The binder covers a mostly helical surface on its target, a TetR family transcriptional regulator. Valine and alanine side chains give this surface a nonpolar middle, charged residues lie around it, and a loop along one edge exposes backbone groups that can form hydrogen bonds.

The target's sequence is: MTSIRHNDGVLDAARDCVLAYGVRRTTLTDVARRAGVSRMTIYRRWPDVRTLVADLMTREWVRVVAGLDLSDPVRAVVAGVRGLREHPLWRKIVEADPELLVPYLLDRRGASHDAILEVLEPAVGDPARARAVLLVAQSFLLSAPTMLDPVTMDELDAELTALLEAYLGQLAERRQTLP

The starting design, a 70-residue minibinder, is: PSKEEVKRLVARMAEHIDNPDVIARLERLARQGASPKEIRLAAIAAFENGEITAQEVLKALRVYYEFKRQ

Co-folded model of the target and the binder:
């Protein structure tokens, strides 16, 4: 194992542990064993499981976001919401450990939010607009499942598209049509 | 965009990348006339292959989207 890649190997092992039995039942010892590294190697970077899972989620979310073409930010954001909704790690955390999401919704912006804003801000051209888009997208990610029947998820994704198009399209049209 | 504009894009992206093999690859693509979109895809592939970190690819993509807005 090379030092350059052992962080990715540890995060891969953590992902496997979390998918198998959730965050609450995952230990740094189990992750170390699965990754084939010493506990000291893990502890030096991640003093507890919560820190490790936060980095894992950031990496996984960055994988989703980096793959999106934000030249069309509405399409990209809706695709990102759909992709994360179906992401196995996201589904496992929502199903098995939903309380882990609460501090990032109510108390503080997480590293995952910062990562998304890093690319969303230049794509939409304004920090406040990017935050508004993220807030709306997050609301649909977390709460759209509670709004199903008779409305389908595809219908809600179309409404998210319409909301974002209206918000960003109206602002773009104002800039183009000003005398 | 001109080849010179794409070379400048790569130079700015490379400020955030530590891996010299990835930097050389992006610079070669720019010299060969690759589009900005092809440069973005190459940076993403480097991240997916574990050659650059999540932080590095995010900062490189920030540069790309700033360039796209001109």
């Amino acid at each position: 194992m090379t030092s350059i890649r052992h962080n990715d190997g540890v995060l891969d092992a953590a992902r496997d542990c979390v998918l198998a039995y959730g965050v609450r039942r995952t230990t740094l010892t189990d992750v170390a064993r699965r990754a084939g590294v010493s506990r000291m190697t893990i502890y030096r970077r991640w003093p507890d499981v919560r820190t490790l899972v936060a980095d894992l989620m950031t990496r996984e979310w960055v994988r989703v976001v980096a793959g999106l073409d934000l030249s069309d930010p509405v399409r990209a954001v809706v695709a990102g919401v759909r992709g994360l909704r179906e992401h196995p790690l996201w589904r496992k955390i929502v199903e098995a450990d939903p309380e882990l999401l609460v501090p990032y919704l109510l108390d503080r912006r997480g590293a995952s939010h910062d990562a998304i804003l890093e690319v969303l801000e230049p794509a939409v051209g304004d920090p406040a607009r990017a935050r508004a888009v993220l807030l709306v997208a997050q609301s649909f990610l977390l709460s759209a499942p509670t709004m199903l029947d008779p409305v389908t998820m595809d219908e809600l994704d179309a409404e998210l598209t319409a909301l974002l198009e209206a918000y960003l399209g109206q602002l773009a049209e104002r800039r183009q049509t000003l005398p | 965009p001109s080849k010179e504009e794409v070379k400048r894009l790569v130079a700015r992206m490379a400020e955030h990348i530590d891996n010299p093999d990835v930097i050389a690859r992006l610079e070669r693509l720019a010299r060969q006339g690759a589009s900005p979109k092809e440069i973005r895809l190459a940076a993403i592939a480097a991240f997916e292959n574990g050659e650059i970190t999540a932080q590095e690819v995010l900062k490189a993509l920030r540069v790309y989207y700033e360039f796209k807005r001109q």

Every structure here is predicted, and every effect on binding is computed from those models rather than measured. The binder faces the target mainly with its third and fourth helices. Each variant applies one or more swaps to the baseline, meaning the best design so far, and is compared with it. Swaps always refer to binder residues.

What does F47N, in the binder's third helix, do? Computed binding goes down, and the baseline stays as it is. The phenylalanine ring rests against the target's V62 and R63, whereas asparagine only grazes R63. An aromatic ring can cover both a valine and the hydrocarbon stretch of an arginine side chain. A short, polar amide probably leaves much of that surface bare.

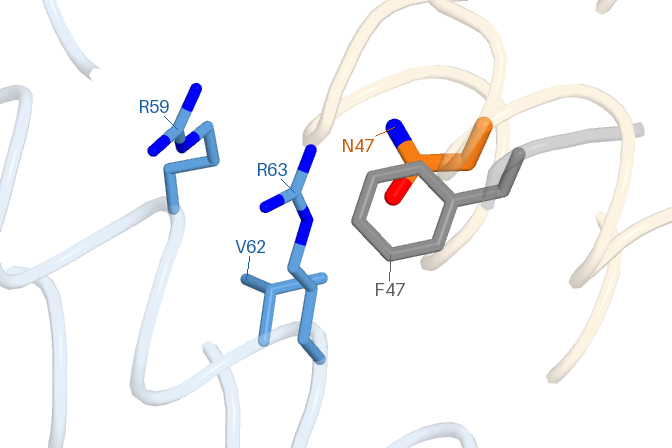
The F47N swap beside target residues R59, V62 and R63, with the old side chain in gray, the new one in orange and the target's residues in blue. In every panel, a dashed line is a polar contact in that particular model; the description keeps to bonds found in a majority of the models.

How does the design respond to A11E, in the first helix? Predicted binding is about the same, so the swap is not kept. Neither alanine nor glutamate makes a lasting contact with the target from this position, which likely explains why the added length and negative charge matter so little.

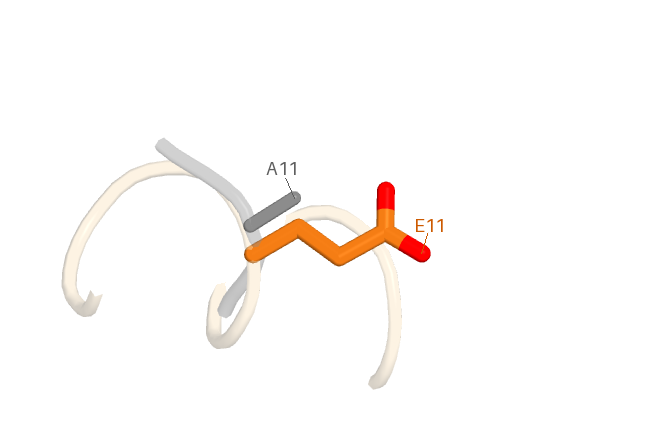
The A11E swap, with no target residue near enough to be drawn.

What follows from Y65M, in the fourth helix? This variant is expected to be a much weaker binder and is set aside. In the baseline, the tyrosine hydrogen-bonds to the backbone of the target's L68 and L70, while its ring lies against L70, V119 and P122. It thus links the target's loop with a neighboring helix. With methionine, the binder cannot be placed on the target with confidence, so there are no new contacts to read. Methionine is nonpolar, but it has neither a flat ring nor a hydroxyl, and either loss could matter.

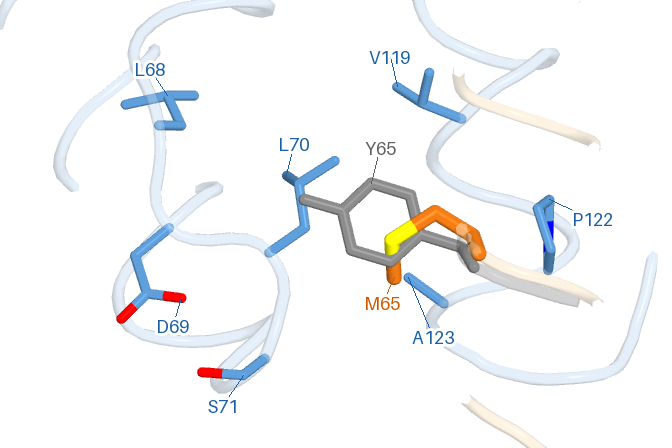
The Y65M swap among target residues L68, D69, L70, S71, V119, P122 and A123.

Does K68R, further along the fourth helix, make a difference? Computed binding holds roughly level, and lysine stays. Both side chains just brush the target's S71. The swap preserves a positive charge at the fringe of the interface, where arginine appears to find nothing more to engage.

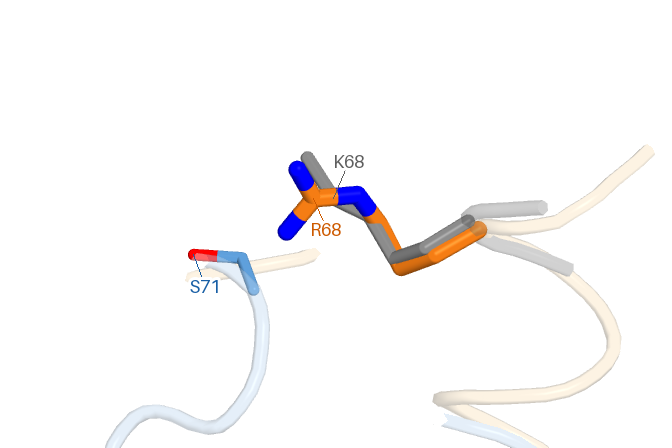
The K68R swap next to the target's S71.

How does Y65R fare? Computed binding drops steeply, leaving the baseline unchanged. The prediction gives no reliable arrangement of the complex, so nothing can be seen to replace tyrosine's backbone hydrogen bonds or its fit against the target's L70, V119 and P122. Arginine can donate hydrogen bonds, but its flexible, charged side chain is probably a poor match for these nonpolar neighbors.

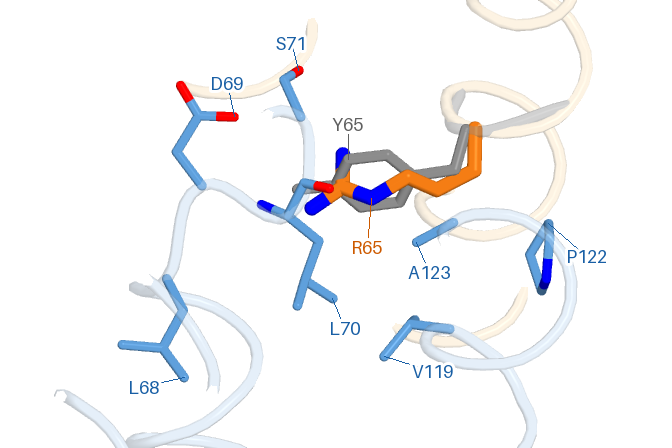
The Y65R variant laid onto the earlier design's pose, near target residues L68, L70, V119 and P122.

What happens with the pair L58W/R62Y, both in the fourth helix? A far weaker binder is predicted, and neither swap is adopted. The binder's L58 sits against the target's V62 and A115. The binder's R62 lies along the target's E118 and P122, hydrogen-bonds to the backbone of E118 and forms a salt bridge with E121. Once both are aromatic, the binder's placement becomes uncertain. Tryptophan may be too bulky for its spot, and tyrosine lacks the positive charge that suits the glutamates, but this variant cannot separate the two effects.

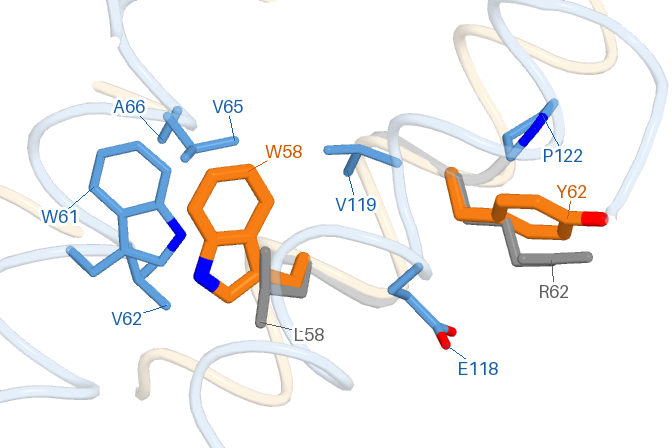
The L58W/R62Y variant laid onto the earlier design's pose, with target residues including V62, A66, E118, V119 and P122.

What is the effect of Y65F? Computed binding goes down sharply, so tyrosine remains. Phenylalanine retains the ring that meets the target's L70, V119 and P122 and lacks only the hydroxyl, yet the modelled complex is again unreliable. This points to the hydroxyl's hydrogen bonding with the target's loop backbone. Taken together, the methionine, arginine and phenylalanine variants suggest that the site needs a ring and a hydrogen-bonding tip in the same side chain.

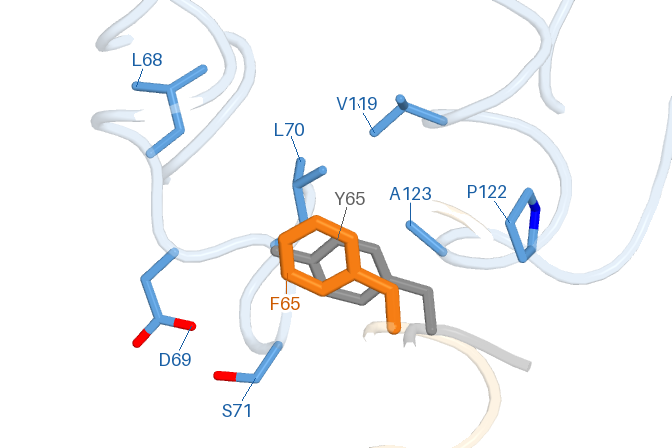
The Y65F swap facing target residues L68 through S71, V119, P122 and A123.

What comes of G50A, in the loop between the third and fourth helices? Computed binding goes up, and this variant becomes the baseline. Glycine hardly reaches the target's R5 and D8, whereas alanine settles against both. Elsewhere, the binder's L61 gains contact with the target's V119. The added methyl group plausibly fills a small gap beside the target's first helix, and it may also make the binder's loop less floppy.

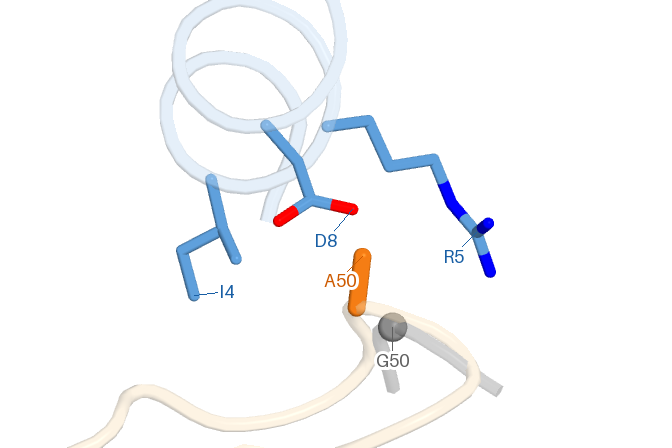
The G50A swap beside target residues I4, R5 and D8.

How does A54P, near the start of the fourth helix, compare? The variant is expected to be a stronger binder, so proline is carried forward. Alanine meets the target's V62, and proline keeps that contact while extending to R59. Proline is often well tolerated in the first turn of a helix, where its ring can add nonpolar surface and stiffen the backbone. These benefits seem to outweigh a loss elsewhere, since the binder's R40 no longer hydrogen-bonds to the backbone of the target's A66 and L68.

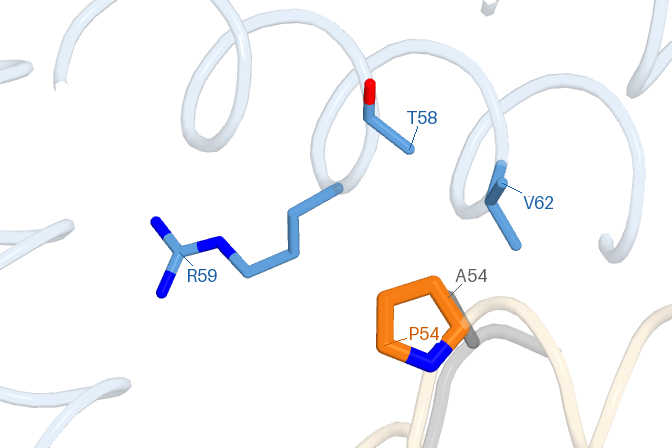
The A54P swap with target residues T58, R59 and V62.

What about L58A, one turn further along that helix? Computed binding rises, making this the new baseline. Leucine touches the target's V62 and A115, and alanine keeps only A115. At the same time, the binder's R62 comes to lie against the target's E121, and the binder's E66 against the target's P122. One reading is that leucine props the helix slightly away from the target, and a smaller side chain lets its neighbors seat better. A swap can give up contact at its own position and still help the interface as a whole.

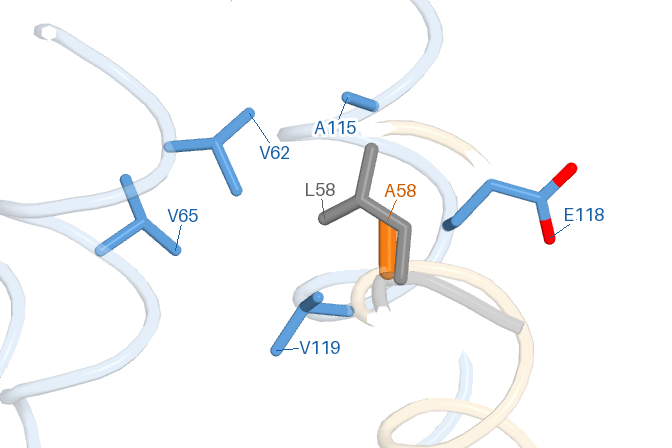
The L58A swap opposite target residues V62, V65, A115, E118 and V119.

Where does D18E/A50G, a pair of loop swaps, leave the design? It is expected to be a weaker binder, and the baseline stands. Binder position 18 has no consistent contact with the target as either aspartate or glutamate. At position 50, alanine rests on the target's D8, while glycine only skims R5 and D8. The binder's T53 also loses the target's I4, although the binder's P54 picks up the target's T58. The return to glycine is the likelier cause, given the earlier result for G50A alone, but a contribution from D18E cannot be excluded.

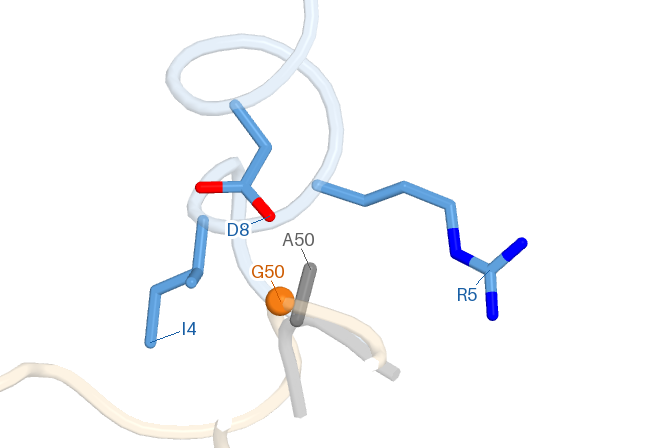
The A50G swap near target residues I4, R5 and D8.

What does I44V/E48N do in the third helix? Computed binding goes up, and both swaps join the baseline. Valine maintains isoleucine's contact with the target's A66. Asparagine comes just within reach of the target's R63, where glutamate has no steady partner. Beyond the swapped positions, the binder's R40 now leans on the target's D69 and forms a salt bridge with it, and the binder's P54 gains the target's T58. The shorter side chains may allow a small shift that brings these partners together. Neither swap is tried alone, so the credit belongs to the pair.

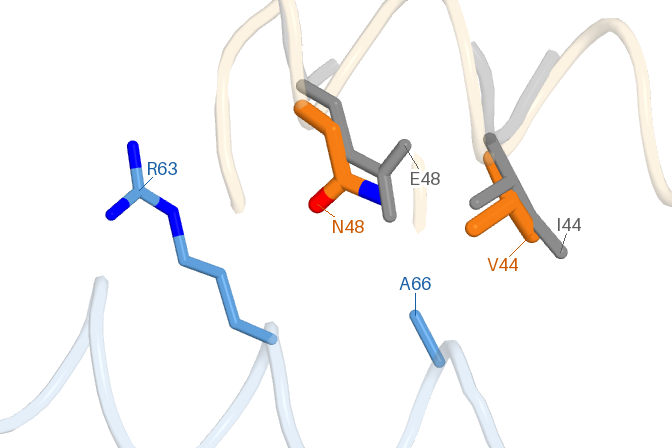
The I44V/E48N swaps beside target residues R63 and A66.

How does R40Q/A58I, spanning the third and fourth helices, turn out? Computed binding falls, so both swaps are dropped. Glutamine gives up arginine's salt bridge with the target's D69 and makes only glancing contact with A66. Isoleucine touches more of the target than alanine does, adding V62 and V119 to A115 and E118. However, the binder's P54 loses the target's T58, and the binder's L61 loses the target's V119. That fits the idea that bulk at binder position 58 displaces its neighbors, though the missing charge pair could also account for the decline.

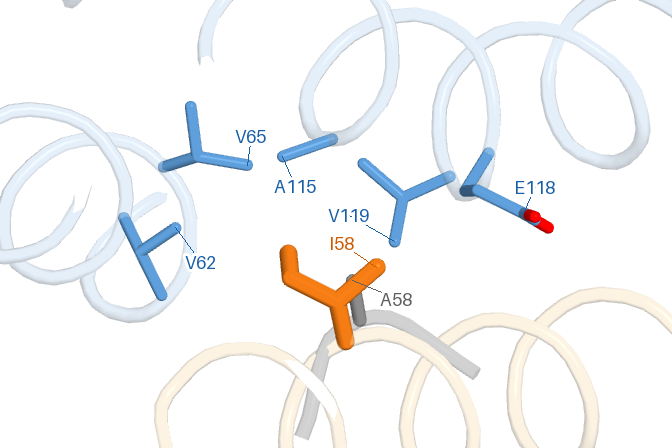
The A58I swap among target residues V62, V65, A115, E118 and V119.

What results from A50Y/E51R, in the loop joining those helices? The prediction is for a weaker binder, and the baseline is retained. Tyrosine keeps alanine's contact with the target's D8, extends to R59 and hydrogen-bonds to R63. At binder position 51, glutamate lightly touches the target's I4 and R5, and arginine only I4. These contacts do not explain the decline. Trading a negative charge for a positive one near the target's R5 may be unfavorable, or the loop may accommodate tyrosine poorly, but neither possibility is isolated.

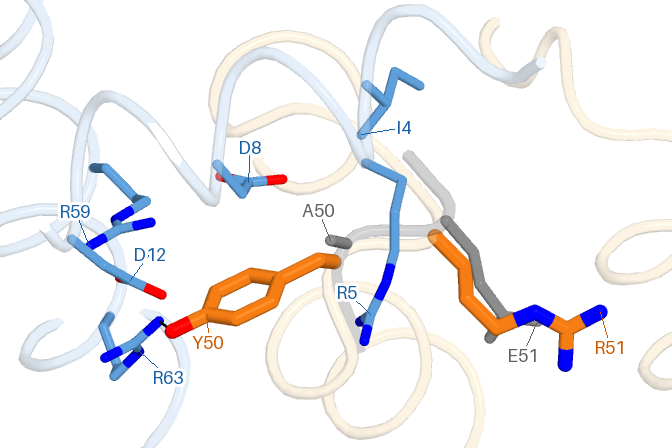
The A50Y/E51R swaps with target residues I4, R5, D8, D12, R59 and R63.

Does R69M, at the far end of the fourth helix, change anything? Computed binding is essentially unchanged, so arginine stays. It contacts the target's P122 but also sits near the target's R175, another positive charge. Methionine removes that pairing of like charges and touches the target's A123 instead. The gains and losses may cancel, or this end of the helix may simply contribute little.

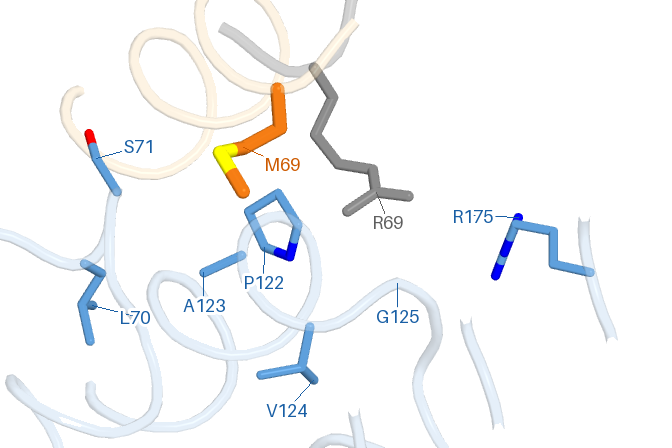
The R69M swap near target residues including P122, A123, G125 and R175.

The best design overall carries I44V/E48N/G50A/A54P/L58A and is expected to be a much stronger binder than the starting design. Its interface is predicted with confidence.

Its sequence is: PSKEEVKRLVARMAEHIDNPDVIARLERLARQGASPKEIRLAAVAAFNNAEITPQEVAKALRVYYEFKRQ

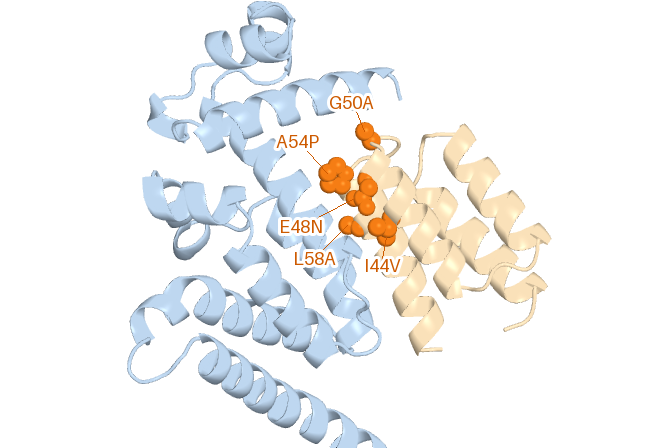
The whole final complex, with the target in pale blue, the binder in pale orange and the side chains that differ from the start as orange spheres.

For this target, the predictions most clearly favor tyrosine at binder position 65, with its ring against the target's L70, V119 and P122 and its hydroxyl available to the loop backbone. They also favor phenylalanine over a small polar residue at binder position 47, covering the target's R59, V62 and R63. The best model places nonpolar side chains at binder positions 44 and 61, over the target's A66. It meets the target's acidic residues with arginines, pairing binder R40 with D69 and binder R62 with E118 and E121, although neither arginine is tested on its own.

Between these anchors, the predictions favor compact side chains on the binder: alanine at 50, proline at 54, alanine at 58, and valine at 44 together with asparagine at 48. They argue against glycine at 50 and against replacing the tyrosine at 65, even with phenylalanine. Bulk at 58, loss of the arginine at 40 or 62, and the A50Y/E51R combination also look best avoided, bearing in mind that much of that evidence comes from paired swaps.